Nanobody mutations against a Thermomonosporaceae nucleoid-associated protein

An aspartate on a helix sits in the middle of this site on a nucleoid-associated protein from Thermomonosporaceae, with hydrophobic residues nearby and a strand alongside. All structures and outcomes here are model predictions, untested by experiment.

Target sequence: MDADREKLQAELRQIEERAGKIREELSALAIEAKSNDGLIEVTVVGQGRLHALTLDPRVKRLDVEELAERIVGMTNDALDLLHHETAAKMREAFPEFTDDLPFGGEESPWRV

Starting nanobody (VHH): EVQLVESGGGLVQAGGSLRLSCVASGIDVSKNPLAWYRQPPGNERDWVATIFRRVITFADSVKGRFTVSRDNAKNTLYLQMNSLEPEDTATYYCWDLSSRIWGQGTLVTVSS

Predicted complex (target, then binder):
Amino acid sequence: MDADREKLQAELRQIEERAGKIREELSALAIEAKSNDGLIEVTVVGQGRLHALTLDPRVKRLDVEELAERIVGMTNDALDLLHHETAAKMREAFPEFTDDLPFGGEESPWRV
Amino acid sequence: EVQLVESGGGLVQAGGSLRLSCVASGIDVSKNPLAWYRQPPGNERDWVATIFRRVITFADSVKGRFTVSRDNAKNTLYLQMNSLEPEDTATYYCWDLSSRIWGQGTLVTVSS
């Protein structure tokens, strides 16, 4: 095996290792986000799913239409933040590819 | 060009409170994901909190003690730090996720 082949094989193994690490990090990624007044908390997870919703009993002071709008808005904002965090992790894992994409490789099919 | 300018750091006794400001230009604090980081002496920068639209997330070490808010008219992000501990001693930085621009930082020293 010549030196050029060994170098290429080592580089491919490093890329595979980074891809495995990033896959684990993305599957474990979660955003636990609260509203500014603390009445609503949402948790979204790496597959772009709403995992949990917690409501403080004081939300009964809101009419139901306002509460619904806030839940939807917060959930979508948390999902958008999850997308930003995912893109940041991809940029850290593969810095050599950042030149090709806006925000250093932050194009993602997860953006809503 | 994006610029972030932190202020409000200083010396405070344990148990005290301090409010930091981050004045932004070149971005809209109501639309961009912004974060507070801190760098303890001799250590790497640690994430503290992120604010994005309606959602706020915190590192576990500061939950319940710190709050984040913003004044859209002044294009300014705030970090309210309560129940300060000596371990909170650090240079605090404002960071824009999208542009990846840091401020210059403001030093917070918490004495026992």

Numbering runs sequentially along each chain, without an antibody scheme. The aspartate is target D77, and the binder's CDR2 lies across its helix and the E32–K34 strand. Each round mutates the parent, the best design so far.

Round 1. R53→G/R54→E in CDR2 is a far poorer predicted binder. In the parent, both arginines form salt bridges with target D77, and R53 also pairs with D80. The variant has no reliable pose, plausibly because it removes both positive charges and brings an acid to an acidic patch.

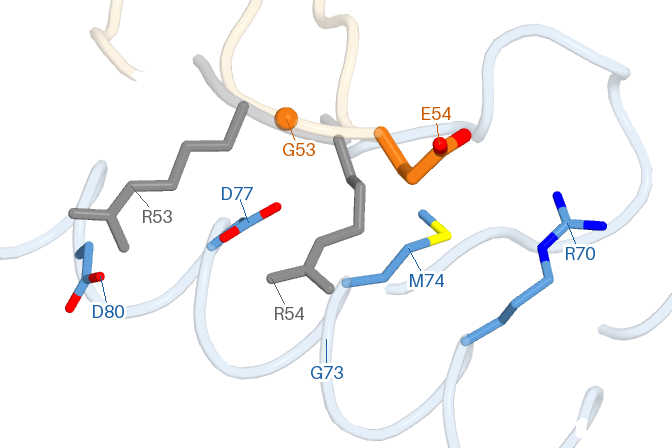
R53→G/R54→E near target D77 and D80, with old side chains gray, new ones orange and target residues blue. These views use one predicted model apiece and draw its polar contacts as dashes; the description keeps to bonds found in a majority of the models.

Round 2. With T50→S/S98→N, in CDR2 and CDR3, the modelled interface deteriorates. Serine still rests against target L81 and adds a hydrogen bond to E85, while N98 hydrogen-bonds to H84. Binder R54 picks up target M74, and binder I56 leaves N36. The new hydrogen bonds may not repay the cost of shedding water, though neither mutation is isolated.

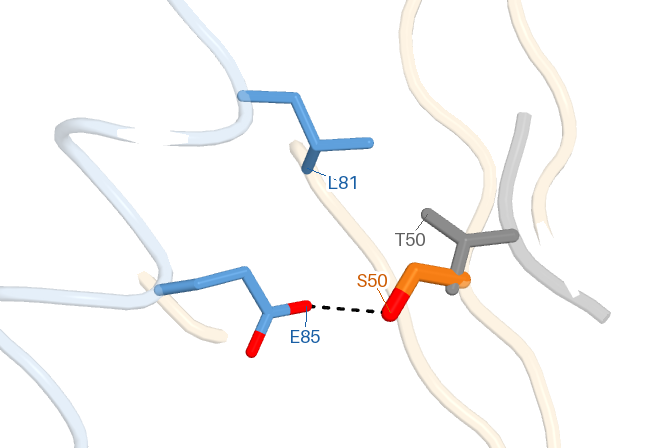
T50→S beside target L81 and E85.

Round 3. F52→P in CDR2 gives a large predicted loss. The phenylalanine lies across target D77, D80, L81 and H84, and the variant finds no dependable placement. Proline cannot cover that surface and may also distort the loop.

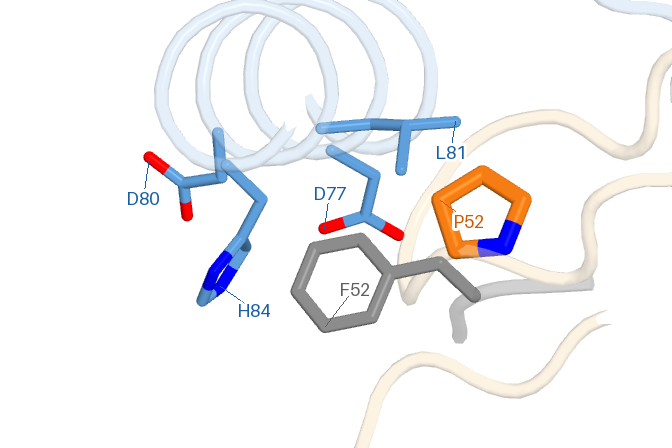
F52→P laid onto the parent's pose, with target D77, D80, L81 and H84.

Round 4. I56→L in CDR2 is favored by the calculation and becomes the parent. Leucine keeps the backbone-to-backbone hydrogen bond with target K34 but gives up packing on N36, while binder R54 gains contact with M74. Those same shifts accompany the loss in round 2, so they do not readily explain this gain.

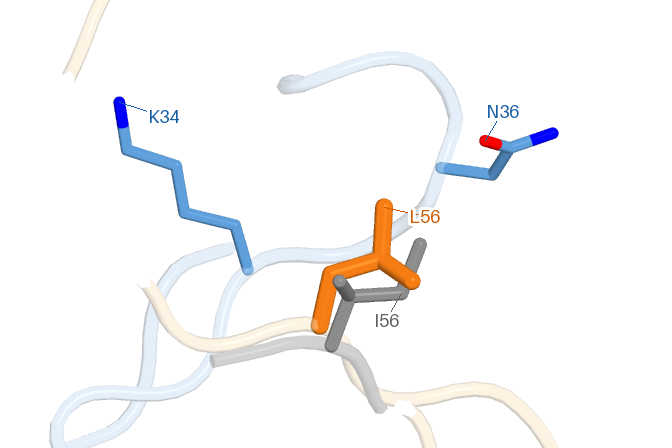
I56→L beside target K34 and N36.

Round 5. L56→D/T57→R in CDR2 is predicted to weaken binding. R57 reaches target I31 and L81 and forms a salt bridge with E85. However, the hydrogen bonds from binder L56 and T57 to the backbone of target K34 and E32 disappear, and D56 only grazes the target. Holding the strand seems to matter more than the added charge pair.

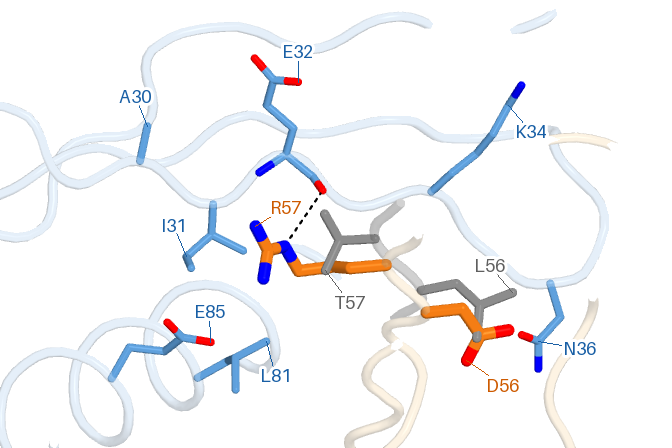
L56→D/T57→R with target I31, E32, K34, L81 and E85.

Round 6. F52→D is strongly disfavored by the calculation, and no convincing pose emerges. A small carboxylate replaces the ring beside target D77 and D80, probably adding repulsion to the loss of packing on L81 and H84.

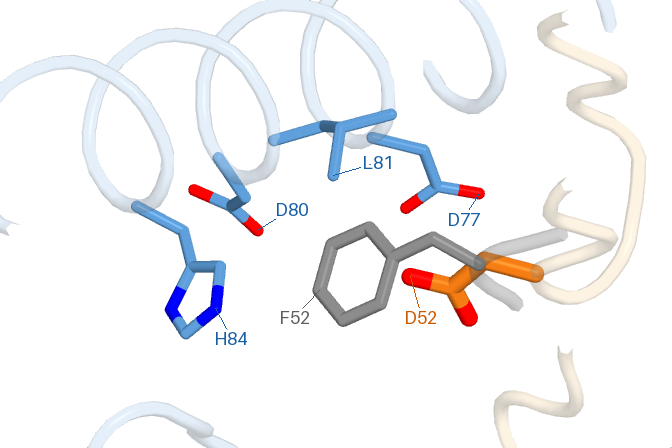
F52→D among target D77, D80, L81 and H84.

Round 7. F52→P, now on the L56 parent, is again a far poorer predicted binder. As in round 3, the complex has no settled arrangement once proline replaces the ring.

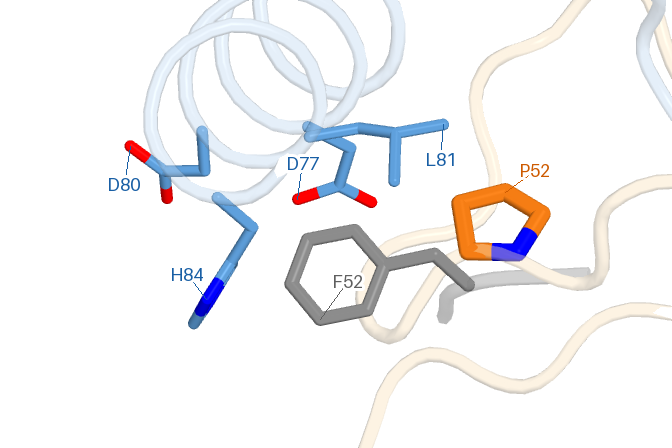
F52→P superposed on the parent's pose, with target D77, D80, L81 and H84.

Round 8. F52→A brings a predicted loss. Alanine only brushes target D77, and the pose shifts: binder T57 meets A33, but P33 of the binder leaves H84 and R53 loses its packing and salt bridge with D77. The milder outcome suggests that alanine avoids the extra penalties of proline and aspartate, while the ring helps position its neighbors.

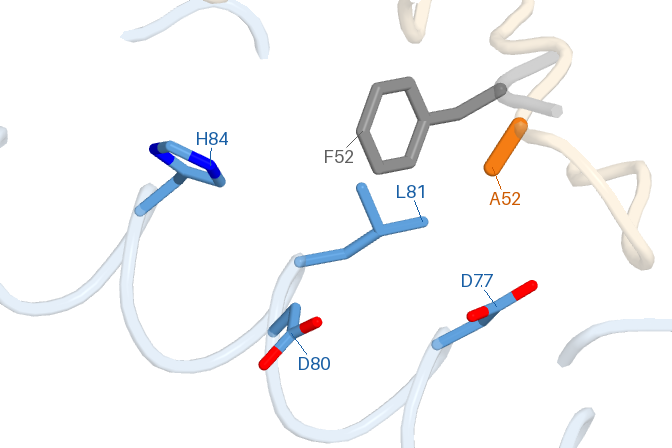
F52→A facing target D77, D80, L81 and H84.

Round 9. The modelled interface deteriorates sharply with V55→W/T57→H in CDR2, leaving no trustworthy pose. In the parent, valine fits between target A33, M74 and D77, and threonine hydrogen-bonds to the E32 backbone. Tryptophan may be too large for this space, but histidine could share the blame.

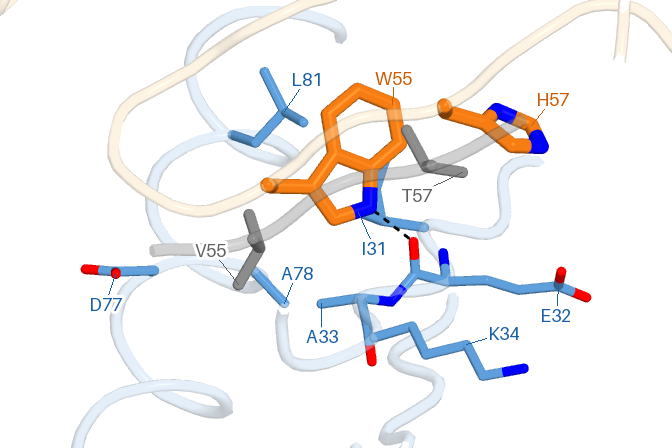
V55→W/T57→H near target E32, A33, D77 and L81.

Round 10. R53→S is predicted to weaken binding greatly. Serine still touches target D77 and hydrogen-bonds to it, but the salt bridges to D77 and D80 are gone. This single mutation suggests that a short, neutral donor cannot replace arginine's charge and reach.

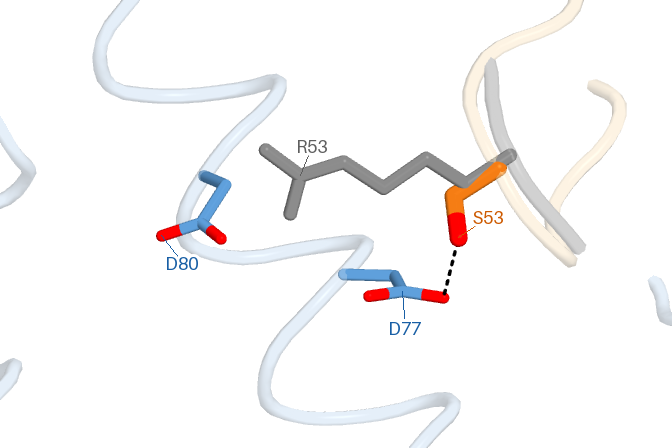
R53→S beside target D77 and D80.

Round 11. R53→D/T57→N produces a large predicted loss and no reliable pose. An acid replaces the partner of target D77 and D80, and the threonine that binds the E32 backbone is also changed. Round 10 suggests that losing R53 could suffice.

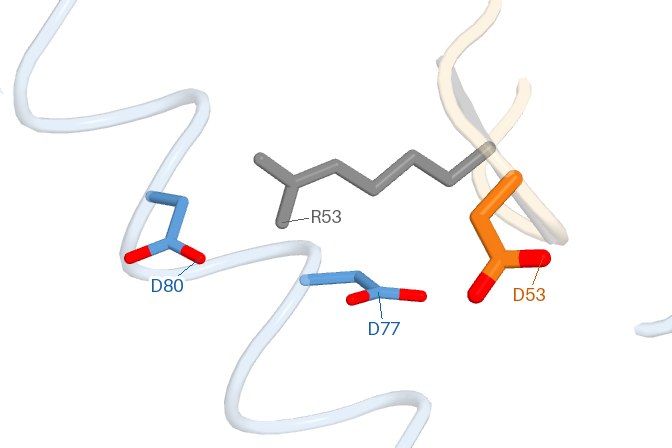
R53→D near target D77 and D80.

Round 12. R53→G/R54→E, repeated on the L56 parent, is heavily disfavored by the calculation. Here R54 also packs on target G73 and M74, alongside its salt bridge and backbone hydrogen bond to D77. Without the arginines the model again cannot place the binder with confidence, consistent with a need for positive charge.

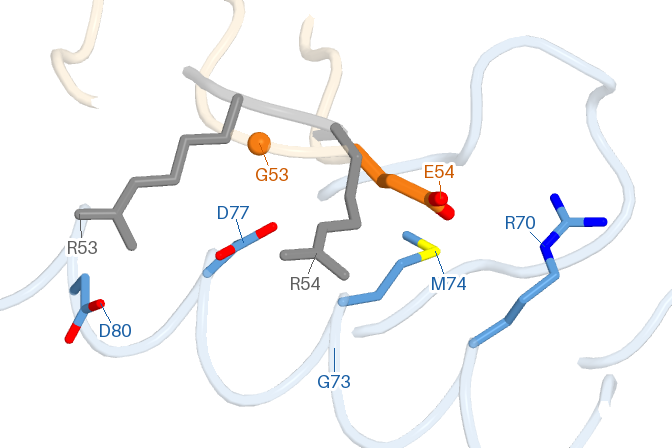
R53→G/R54→E with target G73, M74, D77 and D80.

Round 13. T57→Q/L97→I, in CDR2 and CDR3, is a poorer predicted binder. Glutamine loses the hydrogen bond to the target E32 backbone, and isoleucine only skims H84, E85 and A88, where leucine packs. Binder V55 gains A78, but R54 loses packing on M74 and D77. A loosened CDR2 is a possible cause, although the mutations are not separated.

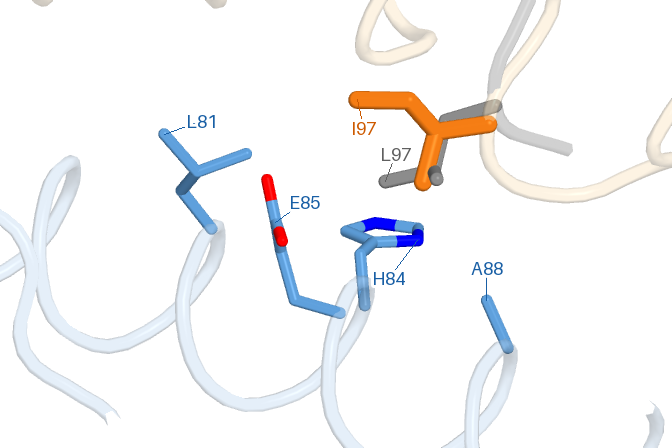
L97→I near target H84, E85 and A88.

Round 14. T50→M/R54→P in CDR2 is predicted to weaken binding severely, with no credible pose. Methionine could crowd target L81, where threonine rests. Proline has neither the charge to pair with D77 nor a backbone NH to donate a hydrogen bond. Either mutation could be responsible.

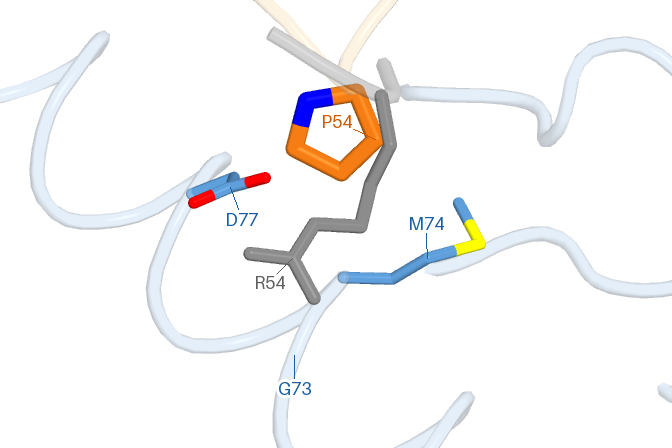
R54→P laid onto the parent's pose, with target G73, M74 and D77.

Round 15. With L97→S/S98→D in CDR3 the modelled interface improves, and both mutations join L56 in the parent. Leucine's packing on target H84, E85 and A88 is lost, as is serine's light touch on H84 and R91, and neither new residue makes lasting contact. Binder R53 gains packing on D80, while R54 loses M74. These contacts do not clearly account for the gain, but the L97 packing appears dispensable in this combination.

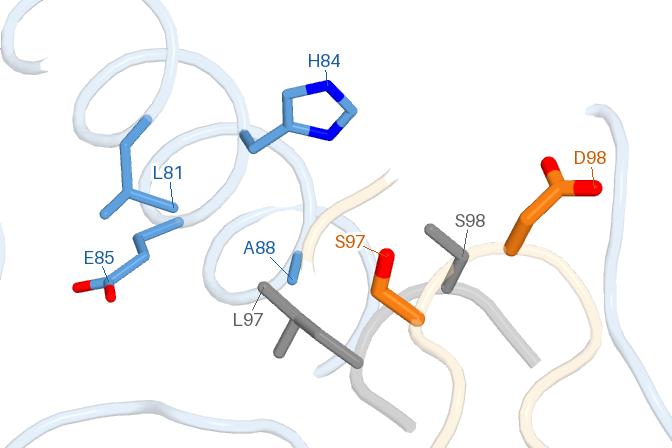
L97→S/S98→D near target H84, E85 and A88.

Round 16. N32→Y in CDR1 leaves predicted binding about the same, and the parent stays. Tyrosine packs against target H84, which asparagine only grazes. Binder P33 and F52 already cover this histidine, so more packing may add little.

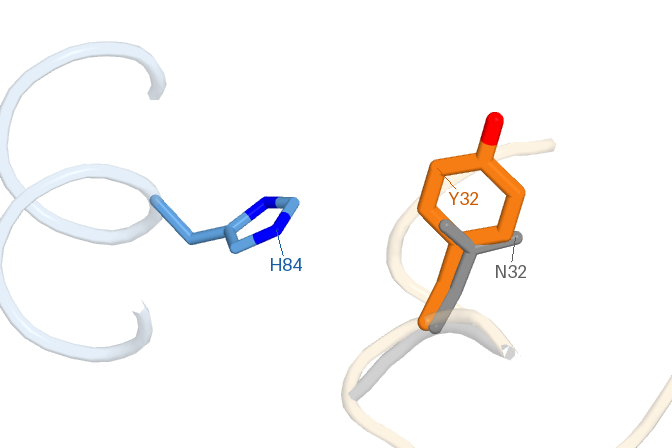
N32→Y beside target H84.

Round 17. V55→H gives a large predicted loss and no dependable pose. Valine's place between target A33, M74 and D77 now has to hold a bigger, polar ring, which probably fits poorly between strand and helix.

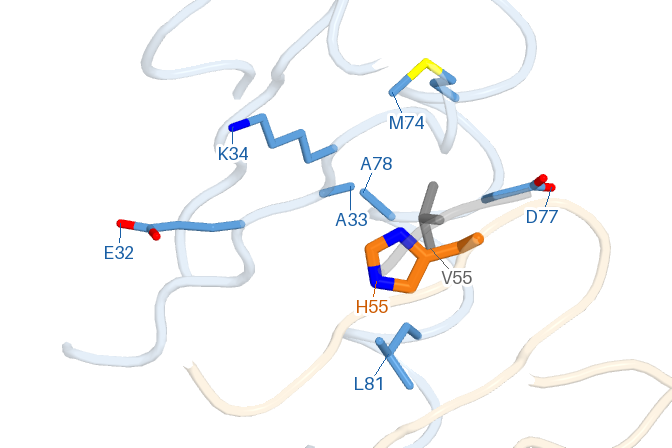
V55→H among target A33, M74, D77 and A78.

Round 18. V55→K is also a far poorer predicted binder, with no convincing placement despite the nearby target D77. Lysine would put a long, charged chain into a largely nonpolar recess. Together with histidine and the tryptophan double mutant, this points to limited room at binder position 55.

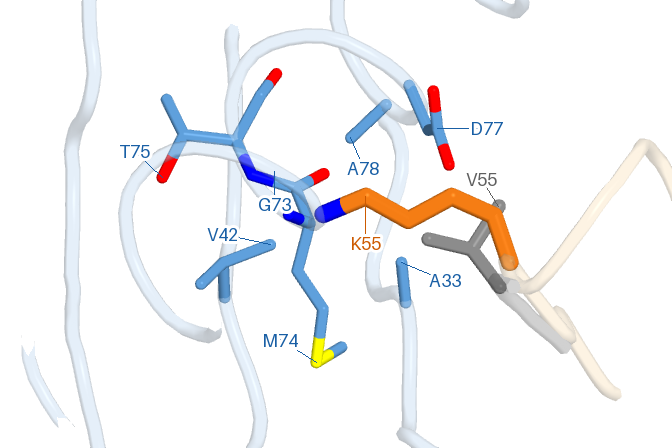
V55→K overlaid on the parent's pose, with target A33, M74, D77 and A78.

The best design is that of round 15, carrying I56→L/L97→S/S98→D. It is a better predicted binder than the starting nanobody, and its interface is modelled with moderate confidence.

Final sequence: EVQLVESGGGLVQAGGSLRLSCVASGIDVSKNPLAWYRQPPGNERDWVATIFRRVLTFADSVKGRFTVSRDNAKNTLYLQMNSLEPEDTATYYCWDSDSRIWGQGTLVTVSS

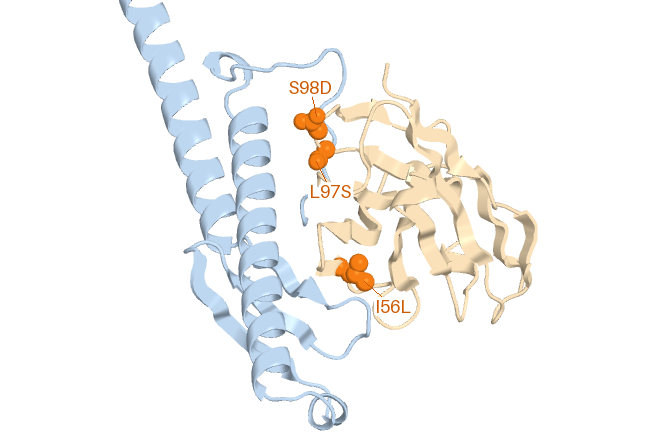
The final complex, with the target pale blue, the binder pale orange and side chains that differ from the start as orange spheres.

The predictions favor a binder whose CDR2 carries the interface. Target D77 and D80 call for long, positive side chains: arginine at binder 53 and probably at 54, which is never mutated alone. Position 52 suits an aromatic ring spread over target L81 and H84, and 55 a compact hydrophobic residue against A33 and M74. Leucine at 56 and threonine at 57 hold the strand backbone at K34 and E32. In CDR3, the polar S97/D98 pair is preferred without direct contact. Binder Y37 and W95 also pack on target P109, and W47 on R111, but their importance is untested.

The calculations argue against acids or proline at binder 52–54, small replacements for F52 or R53, and bulky or charged residues at 55. New polar contacts to target E85 and extra packing on H84 bring no predicted gain in the variants tried.